# Designing a nanobody against a DUF1292 protein

A glutamate projects from a β-strand at the heart of this site, surrounded by other acidic residues and by aromatic and aliphatic side chains. The target is a DUF1292 domain-containing protein from Lachnospiraceae, and the binder is a nanobody. Every structure and binding outcome here is computed, and none comes from an assay.

Target sequence: MRVLLKNFETGDFYVKEAYEVSYGIVDVDTEQRAVVFELSDGTGDFGIKGLSPEEGNELVRKVAIQGYIDLTHYEDVYFEPYFDEDEE

Starting nanobody: QVQLVESGGGLVRTGGSLRLSCAASGSIDRIPRMKWYRQAPGLQREWIATIYRGGMILYASSVEGRFTGSRENEETVYLYLNNLEPEDTAVYYCEVYDVEEGKSYWGQGTQVTVSS

Predicted complex (target, then binder):
């Protein structure tokens, strides 16, 4: 699955390839929800937080049907929920 | 080569609790994600939760508030099943995707049976 992203500091577009996308709950206490893209190249996964169930499921549905998604309108797309920082 | 072993399943009454474990072994340098699934007889396998290496957990909406994941270390995760109902009866599986091999590894599963 190809994900089109925008670097909002430079204005440049770039693409990441994800092998899986999931919508779920990341914090039960605040009911925070996210769509998470899992990358096939072994780099950090990323996501979009704060989506309603309707928004998140529609996003997953689009990606599953089309095999690509345009996320260039999301500024807060960088989300690394689990990795310790690796040495270089 | 990754091997996964689930344990902790059993027979429990409605309202009961169980702790499931998944232990990974083999040639594993990094496990970015460990996932829980379940499959009831005659149904499709259902994703339940993903436990990421850094400790974040993504839960399916169907189990919000009743199931809690945790990660003891890079190779071992738990799934705490609370307030169990007969509809939770299934075989529970863990899964690891090996990015370098492009391949998923599955455990044998552990049976959870919830009686009234």
């Amino acid at each position: 699955m190809r994900v089109l992203l925008k670097n909002f500091e430079t204005g440049d577009f770039y693409v990441k390839e994800a092998y899986e996308v999931s919508y779920g709950i990341v914090d039960v206490d605040t009911e925070q929800r996210a769509v998470v893209f899992e990358l096939s190249d072994g780099t950090g996964d990323f996501g979009i937080k704060g989506l309603s169930p309707e928004e998140g499921n529609e996003l997953v549905r689009k990606v599953a049907i089309q095999g690509y998604i345009d996320l260039t309108h999301y500024e807060d797309v960088y989300f690394e929920p689990y990795f310790d920082e690796d040495e270089e | 080569q990754v091997q996964l072993v689930e344990s902790g399943g059993g027979l429990v009454r409605t309202g009961g609790s169980l702790r499931l474990s998944c232990a990974a072994s083999g040639s594993i340098d990094r496990i970015p994600r460990m996932k829980w699934y379940r499959q009831a007889p005659g149904l499709q396998r259902e994703w339940i939760a993903t436990i990421y290496r850094g400790g974040m957990i993504l839960y399916a909406s169907s189990v919000e508030g009743r199931f809690t994941g945790s990660r003891e270390n890079e190779e071992t995760v738990y799934l705490y099943l609370n307030n169990l109902e007969p509809e939770d009866t299934a075989v529970y599986y863990c899964e690891v995707y090996d990015v370098e091999e492009g391949k998923s590894y599955w455990g044998q599963g552990t049976q959870v049976t919830v009686s009234s």

Numbering runs sequentially along each chain, without an antibody scheme. Substitutions are always in the binder, and each trial is compared with the baseline, the best design so far.

## Y52F and M56R

In CDR2, binder Y52 touches target V36 and hydrogen-bonds to that central glutamate, E38, while binder M56 lies against target V26, F79 and P81. Are Y52F and M56R bad news for binding?

No, predicted binding rises, and both enter the baseline. F52 loses the hydrogen bond but touches target V36, E38, D45 and Y82, and R56 forms salt bridges with target D45 and E80. A positive charge plausibly suits this acidic patch, though neither substitution is tested alone.

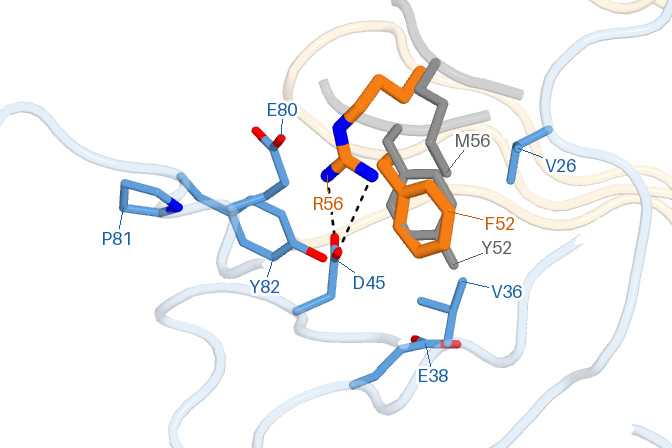
Y52F and M56R near target V36, E38, D45 and E80, with old side chains gray, new ones orange and target residues blue. Throughout, dashed lines are the polar contacts of just the one model drawn; the discussion ignores those that don't recur across predictions.

## V99Q

Binder V99, in CDR3, rests against the target loop at D41 and G42. Does V99Q bring about stronger binding?

No, predicted binding weakens. Glutamine touches the same residues, so it may be paying for polarity and flexibility without gaining a hydrogen bond.

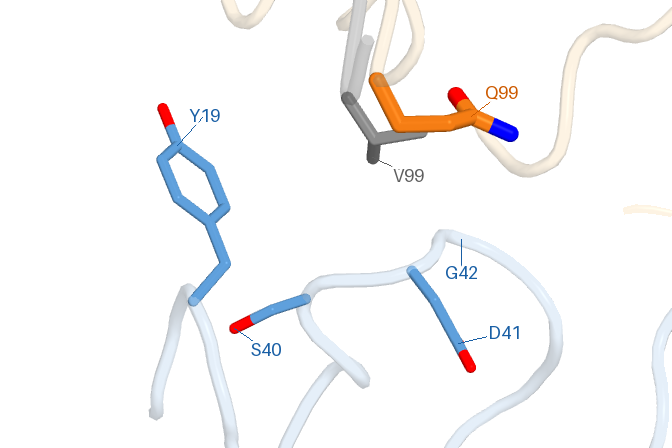
V99Q beside target D41 and G42.

## Y59L and Y97F

Binder Y59, in CDR2, touches target V28 and shares a backbone hydrogen bond with target I25. Binder Y97, in CDR3, meets target Y19. Is binding lost with Y59L and Y97F?

Yes, computed binding declines. The backbone bond and Y19 contact survive, but L59 touches target I25 in place of V28, and binder F52 loses target V36 and D45. Either substitution could be responsible.

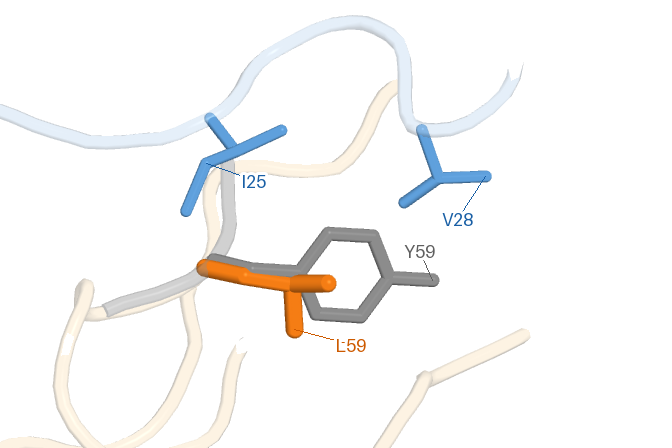
Y59L beside target I25 and V28.

## V99Y

Binder V99 still sits against target D41 and G42. Does V99Y reduce affinity?

No, it raises predicted affinity and joins the baseline. Tyrosine keeps target G42 and reaches target Y19, both touching it and hydrogen-bonding to it. A rigid ring with a polar tip seems to suit this gap.

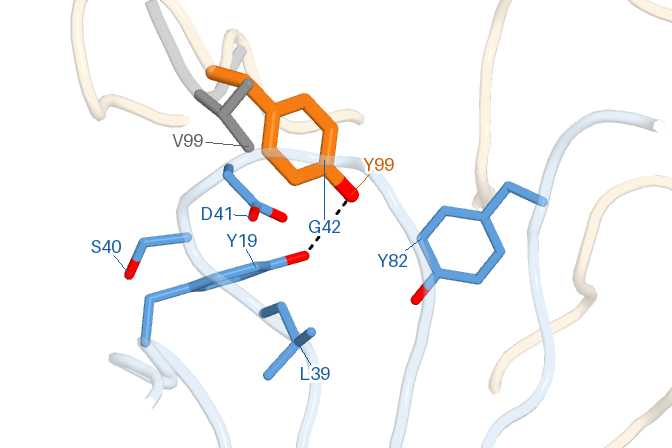
V99Y near target Y19 and G42.

## R30G, F52Y and R56M

Binder R30, in CDR1, touches target F83. Binder F52 meets target E38, D45 and Y82, and binder R56 pairs with target D45. Would R30G, F52Y and R56M improve on the baseline?

No, the prediction is a setback. Y52 regains its hydrogen bond to target E38, but M56 cannot form a salt bridge and G30 has no lasting contact. Those losses may outweigh the restored bond.

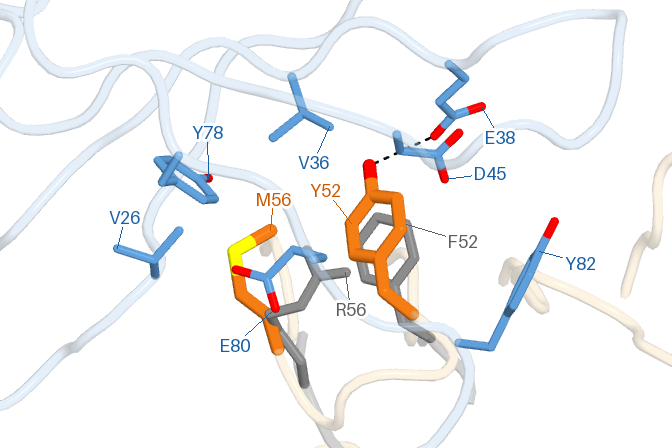
F52Y and R56M near target V26, E38, D45 and E80.

## R33N, I57V and Y97R

Binder R33, in CDR1, hydrogen-bonds to target Y19 and pairs with target E38. Binder I57 grazes target I25 and V26, and binder Y97 touches target Y19. Do R33N, I57V and Y97R tighten or loosen the complex?

They tighten the modelled complex, and all are carried forward. N33 hydrogen-bonds to target E38 and Y82, V57 remains peripheral, and R97 keeps the Y19 contact. A compact amide may fit better at 33 while positive charge moves to 97, but the credit cannot be divided.

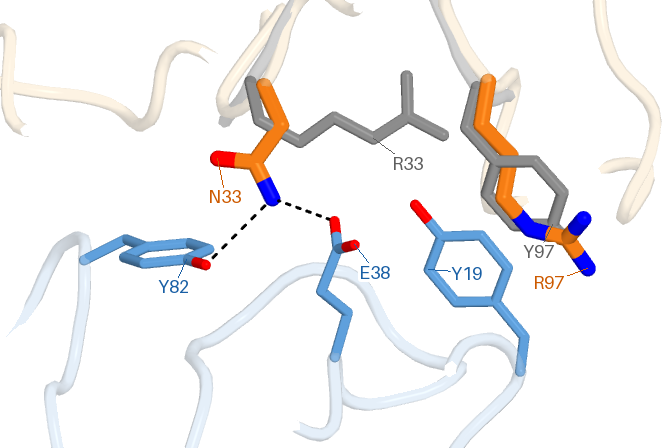
R33N and Y97R near target Y19, E38 and Y82.

## R53K

Binder R53, in CDR2, lies against target Y82 and F83 and hydrogen-bonds to the Y82 backbone. Is R53K bad news?

No, the prediction is about neutral, and R53 stays. Lysine touches both rings without the hydrogen bond, suggesting that a long, positive side chain is enough.

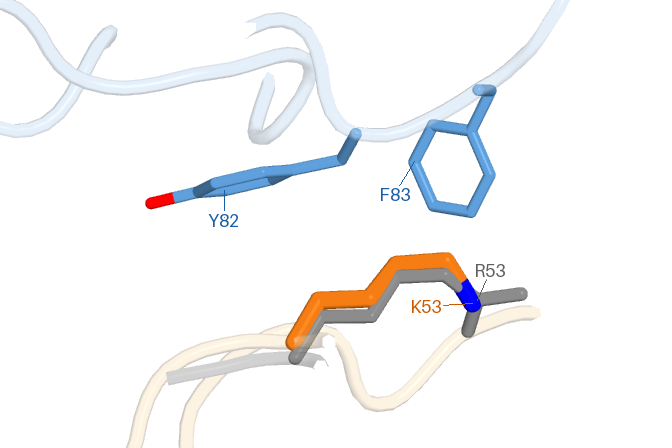
R53K beside target Y82 and F83.

## F52S, R53E and Y99R

Binder F52 covers target V36, E38 and D45, binder R53 meets target Y82 and F83, and binder Y99 spans target Y19, D41 and G42. Do F52S, R53E and Y99R strengthen binding?

No, predicted binding weakens sharply. S52 only brushes target E80, E53 keeps just target Y82, and R99 just target G42. Losing aromatic surface while adding an acid near an acidic target probably compounds the damage.

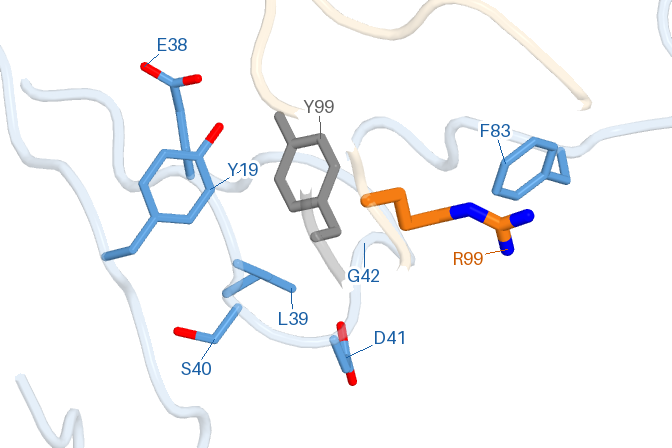
Y99R near target Y19, D41 and G42.

## R53S, Y59G and R97G

Binder R53 touches target Y82 and F83, binder Y59 target V28, and binder R97 target Y19. Is binding lost with R53S, Y59G and R97G?

Yes, computed binding falls steeply. The target F83, V28 and Y19 contacts at these positions vanish, although G59 keeps the backbone bond to target I25. Lost packing and positive charge probably both contribute.

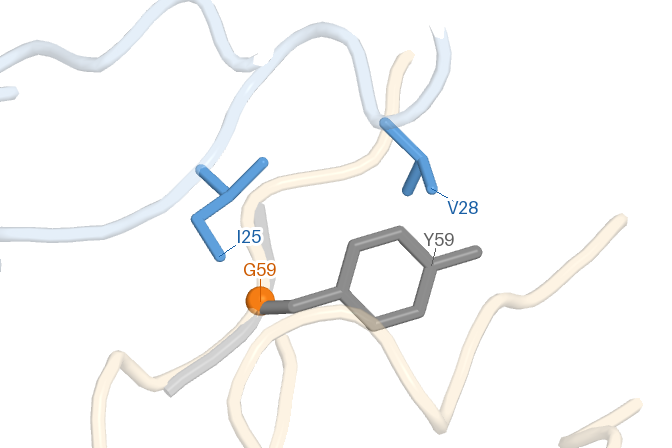
Y59G beside target I25 and V28.

## K35D

Binder K35 forms salt bridges with target E20 and E38 and hydrogen-bonds to target Y19. Does K35D reduce affinity?

Yes, predicted affinity drops greatly, and no reliable binding arrangement emerges. Aspartate would face the glutamates with their own charge, likely turning attraction into repulsion.

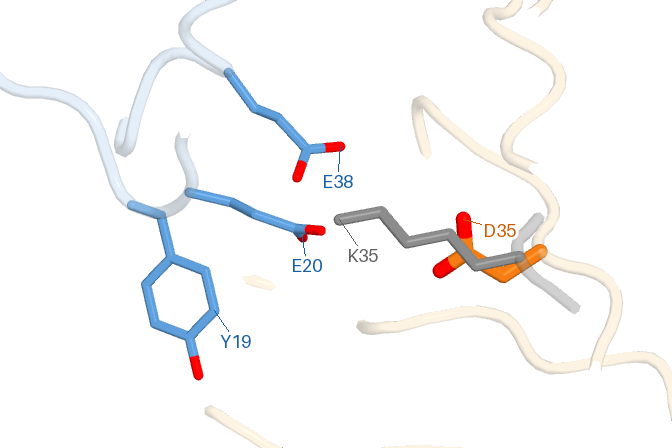
K35D near target Y19, E20 and E38.

## P32I, R56T and Y59P

Binder P32, in CDR1, nestles against target Y82 and F83. Binder R56 pairs with target D45, and binder Y59 bonds to the target I25 backbone. Would P32I, R56T and Y59P be an improvement?

No, they are a major predicted setback, leaving the binder's placement uncertain. Contacts therefore cannot explain the result, but threonine has no charge to offer, and proline lacks the backbone NH used in strand pairing.

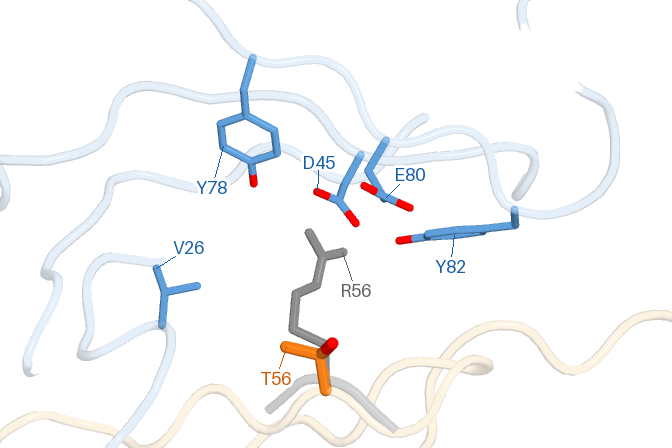
R56T, laid onto the baseline's pose, near target D45 and E80.

## N33H

Binder N33 hydrogen-bonds to target E38 and Y82. Does N33H tighten or loosen the complex?

It loosens the modelled complex considerably. Histidine keeps both bonds, while binder P32 loses target F83. The ring may fit awkwardly, but the contacts do not account for so large a drop.

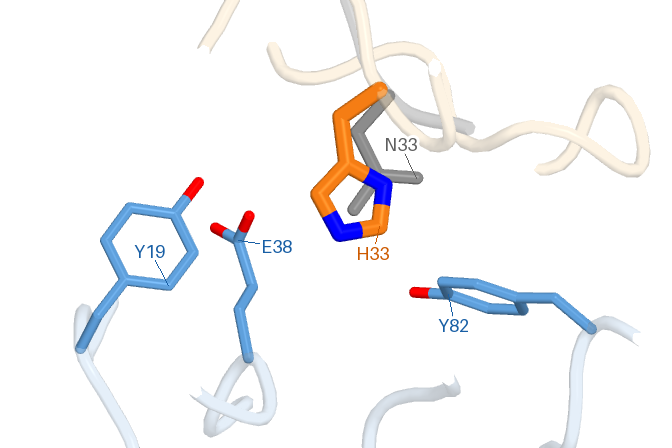
N33H between target E38 and Y82.

## N33R and R97D

Binder N33 links target E38 and Y82, and binder R97 touches target Y19. Are N33R and R97D bad news?

Yes, predicted binding suffers badly. Binder R33 pairs with target E38 again, and both new residues hydrogen-bond to target Y19. Since earlier baselines accommodate arginine at 33, suspicion falls mainly on the acid at 97.

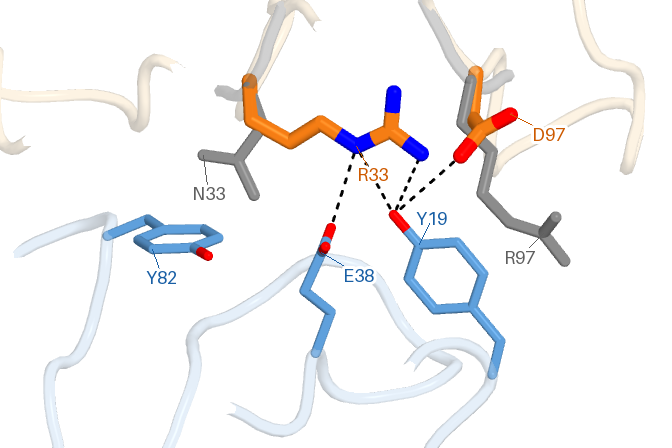
N33R and R97D near target Y19, E38 and Y82.

## T50N and Y99W

Binder T50, in CDR2, skims target E38. Binder Y99 hydrogen-bonds to target Y19 and touches target D41 and G42. Do T50N and Y99W bring stronger binding?

No, computed binding weakens. N50 gains a hydrogen bond to target E38, and W99 adds target S40 but loses the bond to Y19. That loss may matter, although asparagine could also be costly.

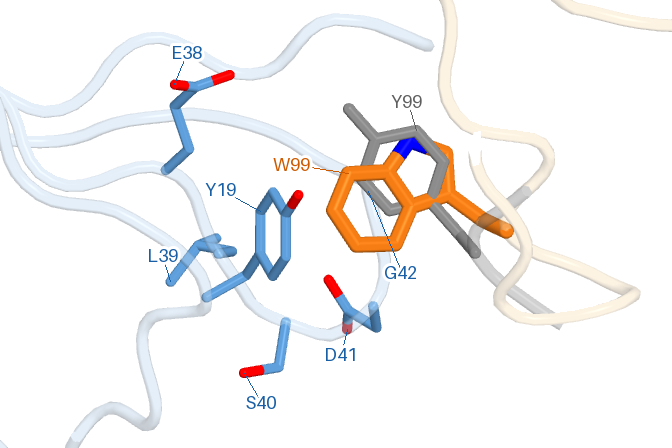
Y99W near target Y19, S40, D41 and G42.

## R97E

Binder R97 lies against target Y19. Is binding lost with R97E?

Yes, predicted binding declines sharply. Glutamate still touches Y19 but brings negative charge close to target E20, and binder R30 and P32 lose target F83. Repulsion is the likely cause, consistent with the R97D variant.

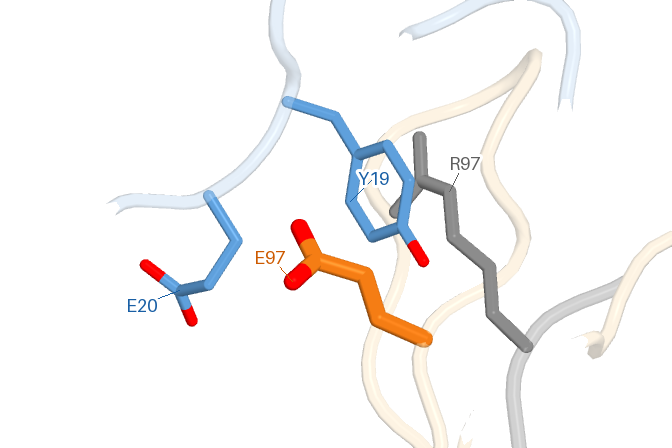
R97E beside target Y19 and E20.

## R30G, R56P and Y99L

Binder R30 touches target F83, binder R56 pairs with target D45, and binder Y99 spans target Y19, D41 and G42. Do R30G, R56P and Y99L reduce affinity?

Yes, predicted affinity is far lower. G30 loses contact, P56 touches target E80 without any salt bridge, and L99 merely touches target Y19. Binder P32 also leaves target Y82 and F83, so the damage is probably shared.

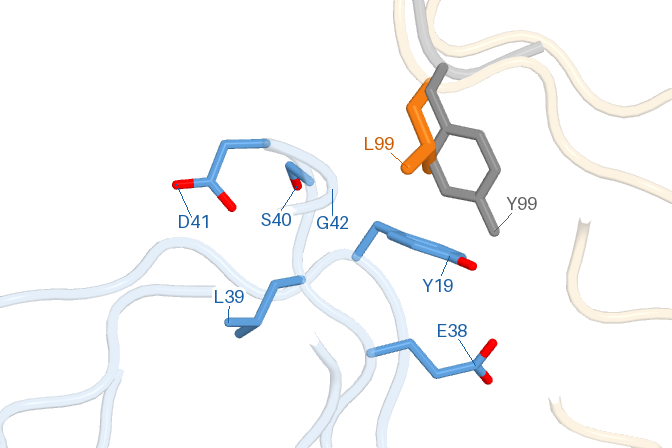
Y99L near target Y19, D41 and G42.

## L58I

Binder L58, in CDR2, lies across target S22, G24, I25, V26 and V36. Would L58I improve on the baseline?

No, it is a lateral move in the prediction, and L58 stays. Isoleucine trades target I25 for Y23 and keeps the rest, suggesting that this surface accepts either aliphatic shape.

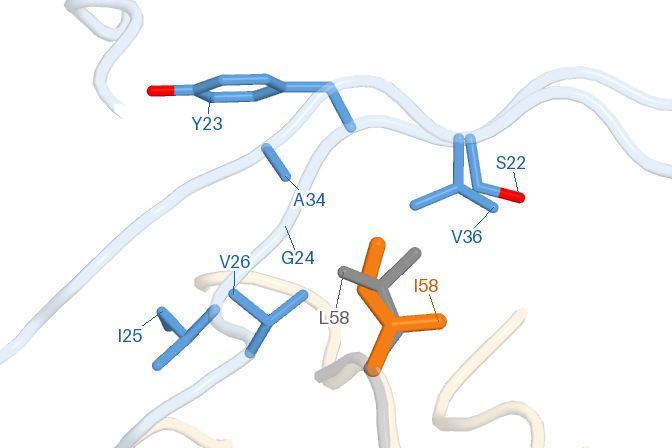
L58I over target S22, Y23, G24, V26 and V36.

## P32H

Binder P32 sits against target Y82 and F83. Does P32H tighten or loosen the complex?

It loosens the modelled complex. Histidine leaves those rings to hydrogen-bond to the target G42 backbone, and binder R30 and R53 lose target F83. Proline probably helps seat the binder against this aromatic pair.

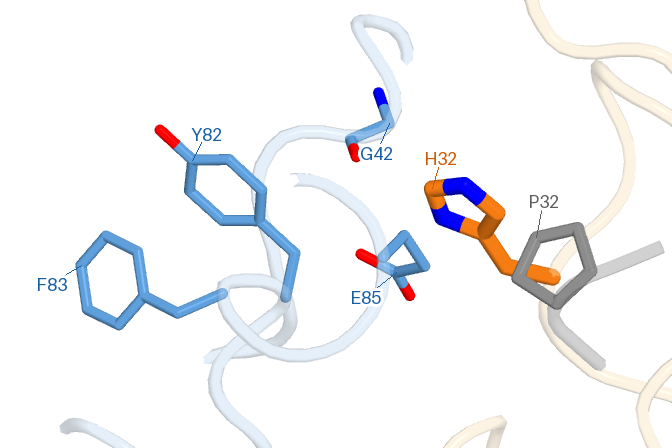
P32H near target G42, Y82 and F83.

## What this target wants

The best design carries R33N, Y52F, M56R, I57V, Y97R and V99Y. It is predicted to bind far better than the start, with a confidently modelled interface.

Final nanobody: QVQLVESGGGLVRTGGSLRLSCAASGSIDRIPNMKWYRQAPGLQREWIATIFRGGRVLYASSVEGRFTGSRENEETVYLYLNNLEPEDTAVYYCEVRDYEEGKSYWGQGTQVTVSS

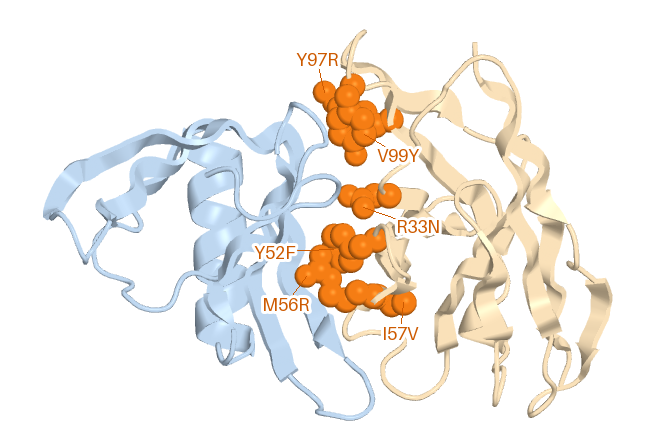
The final complex, with the target pale blue, the binder pale orange and side chains that differ from the start as orange spheres.

The predictions favor positive charge facing the target's acids, above all binder K35 against target E20 and E38. Binder R56 beside target D45 and R97 beside target Y19 fit this pattern. They also favor a small amide at binder 33, linking target E38 and Y82, and tyrosine at binder 99, reaching target Y19.

For packing, they favor proline at binder 32 and arginine or lysine at 53 against target Y82 and F83. The target's strands suit binder F52, leucine or isoleucine at 58, and Y59 with its backbone bond to target I25, though the evidence at 52 and 59 comes from combined substitutions.

The predictions disfavor acids at binder 35 and 97, histidine at 32 or 33, glutamine at 99, and stripping several contacting side chains at once. An added hydrogen bond is no guarantee of better predicted binding.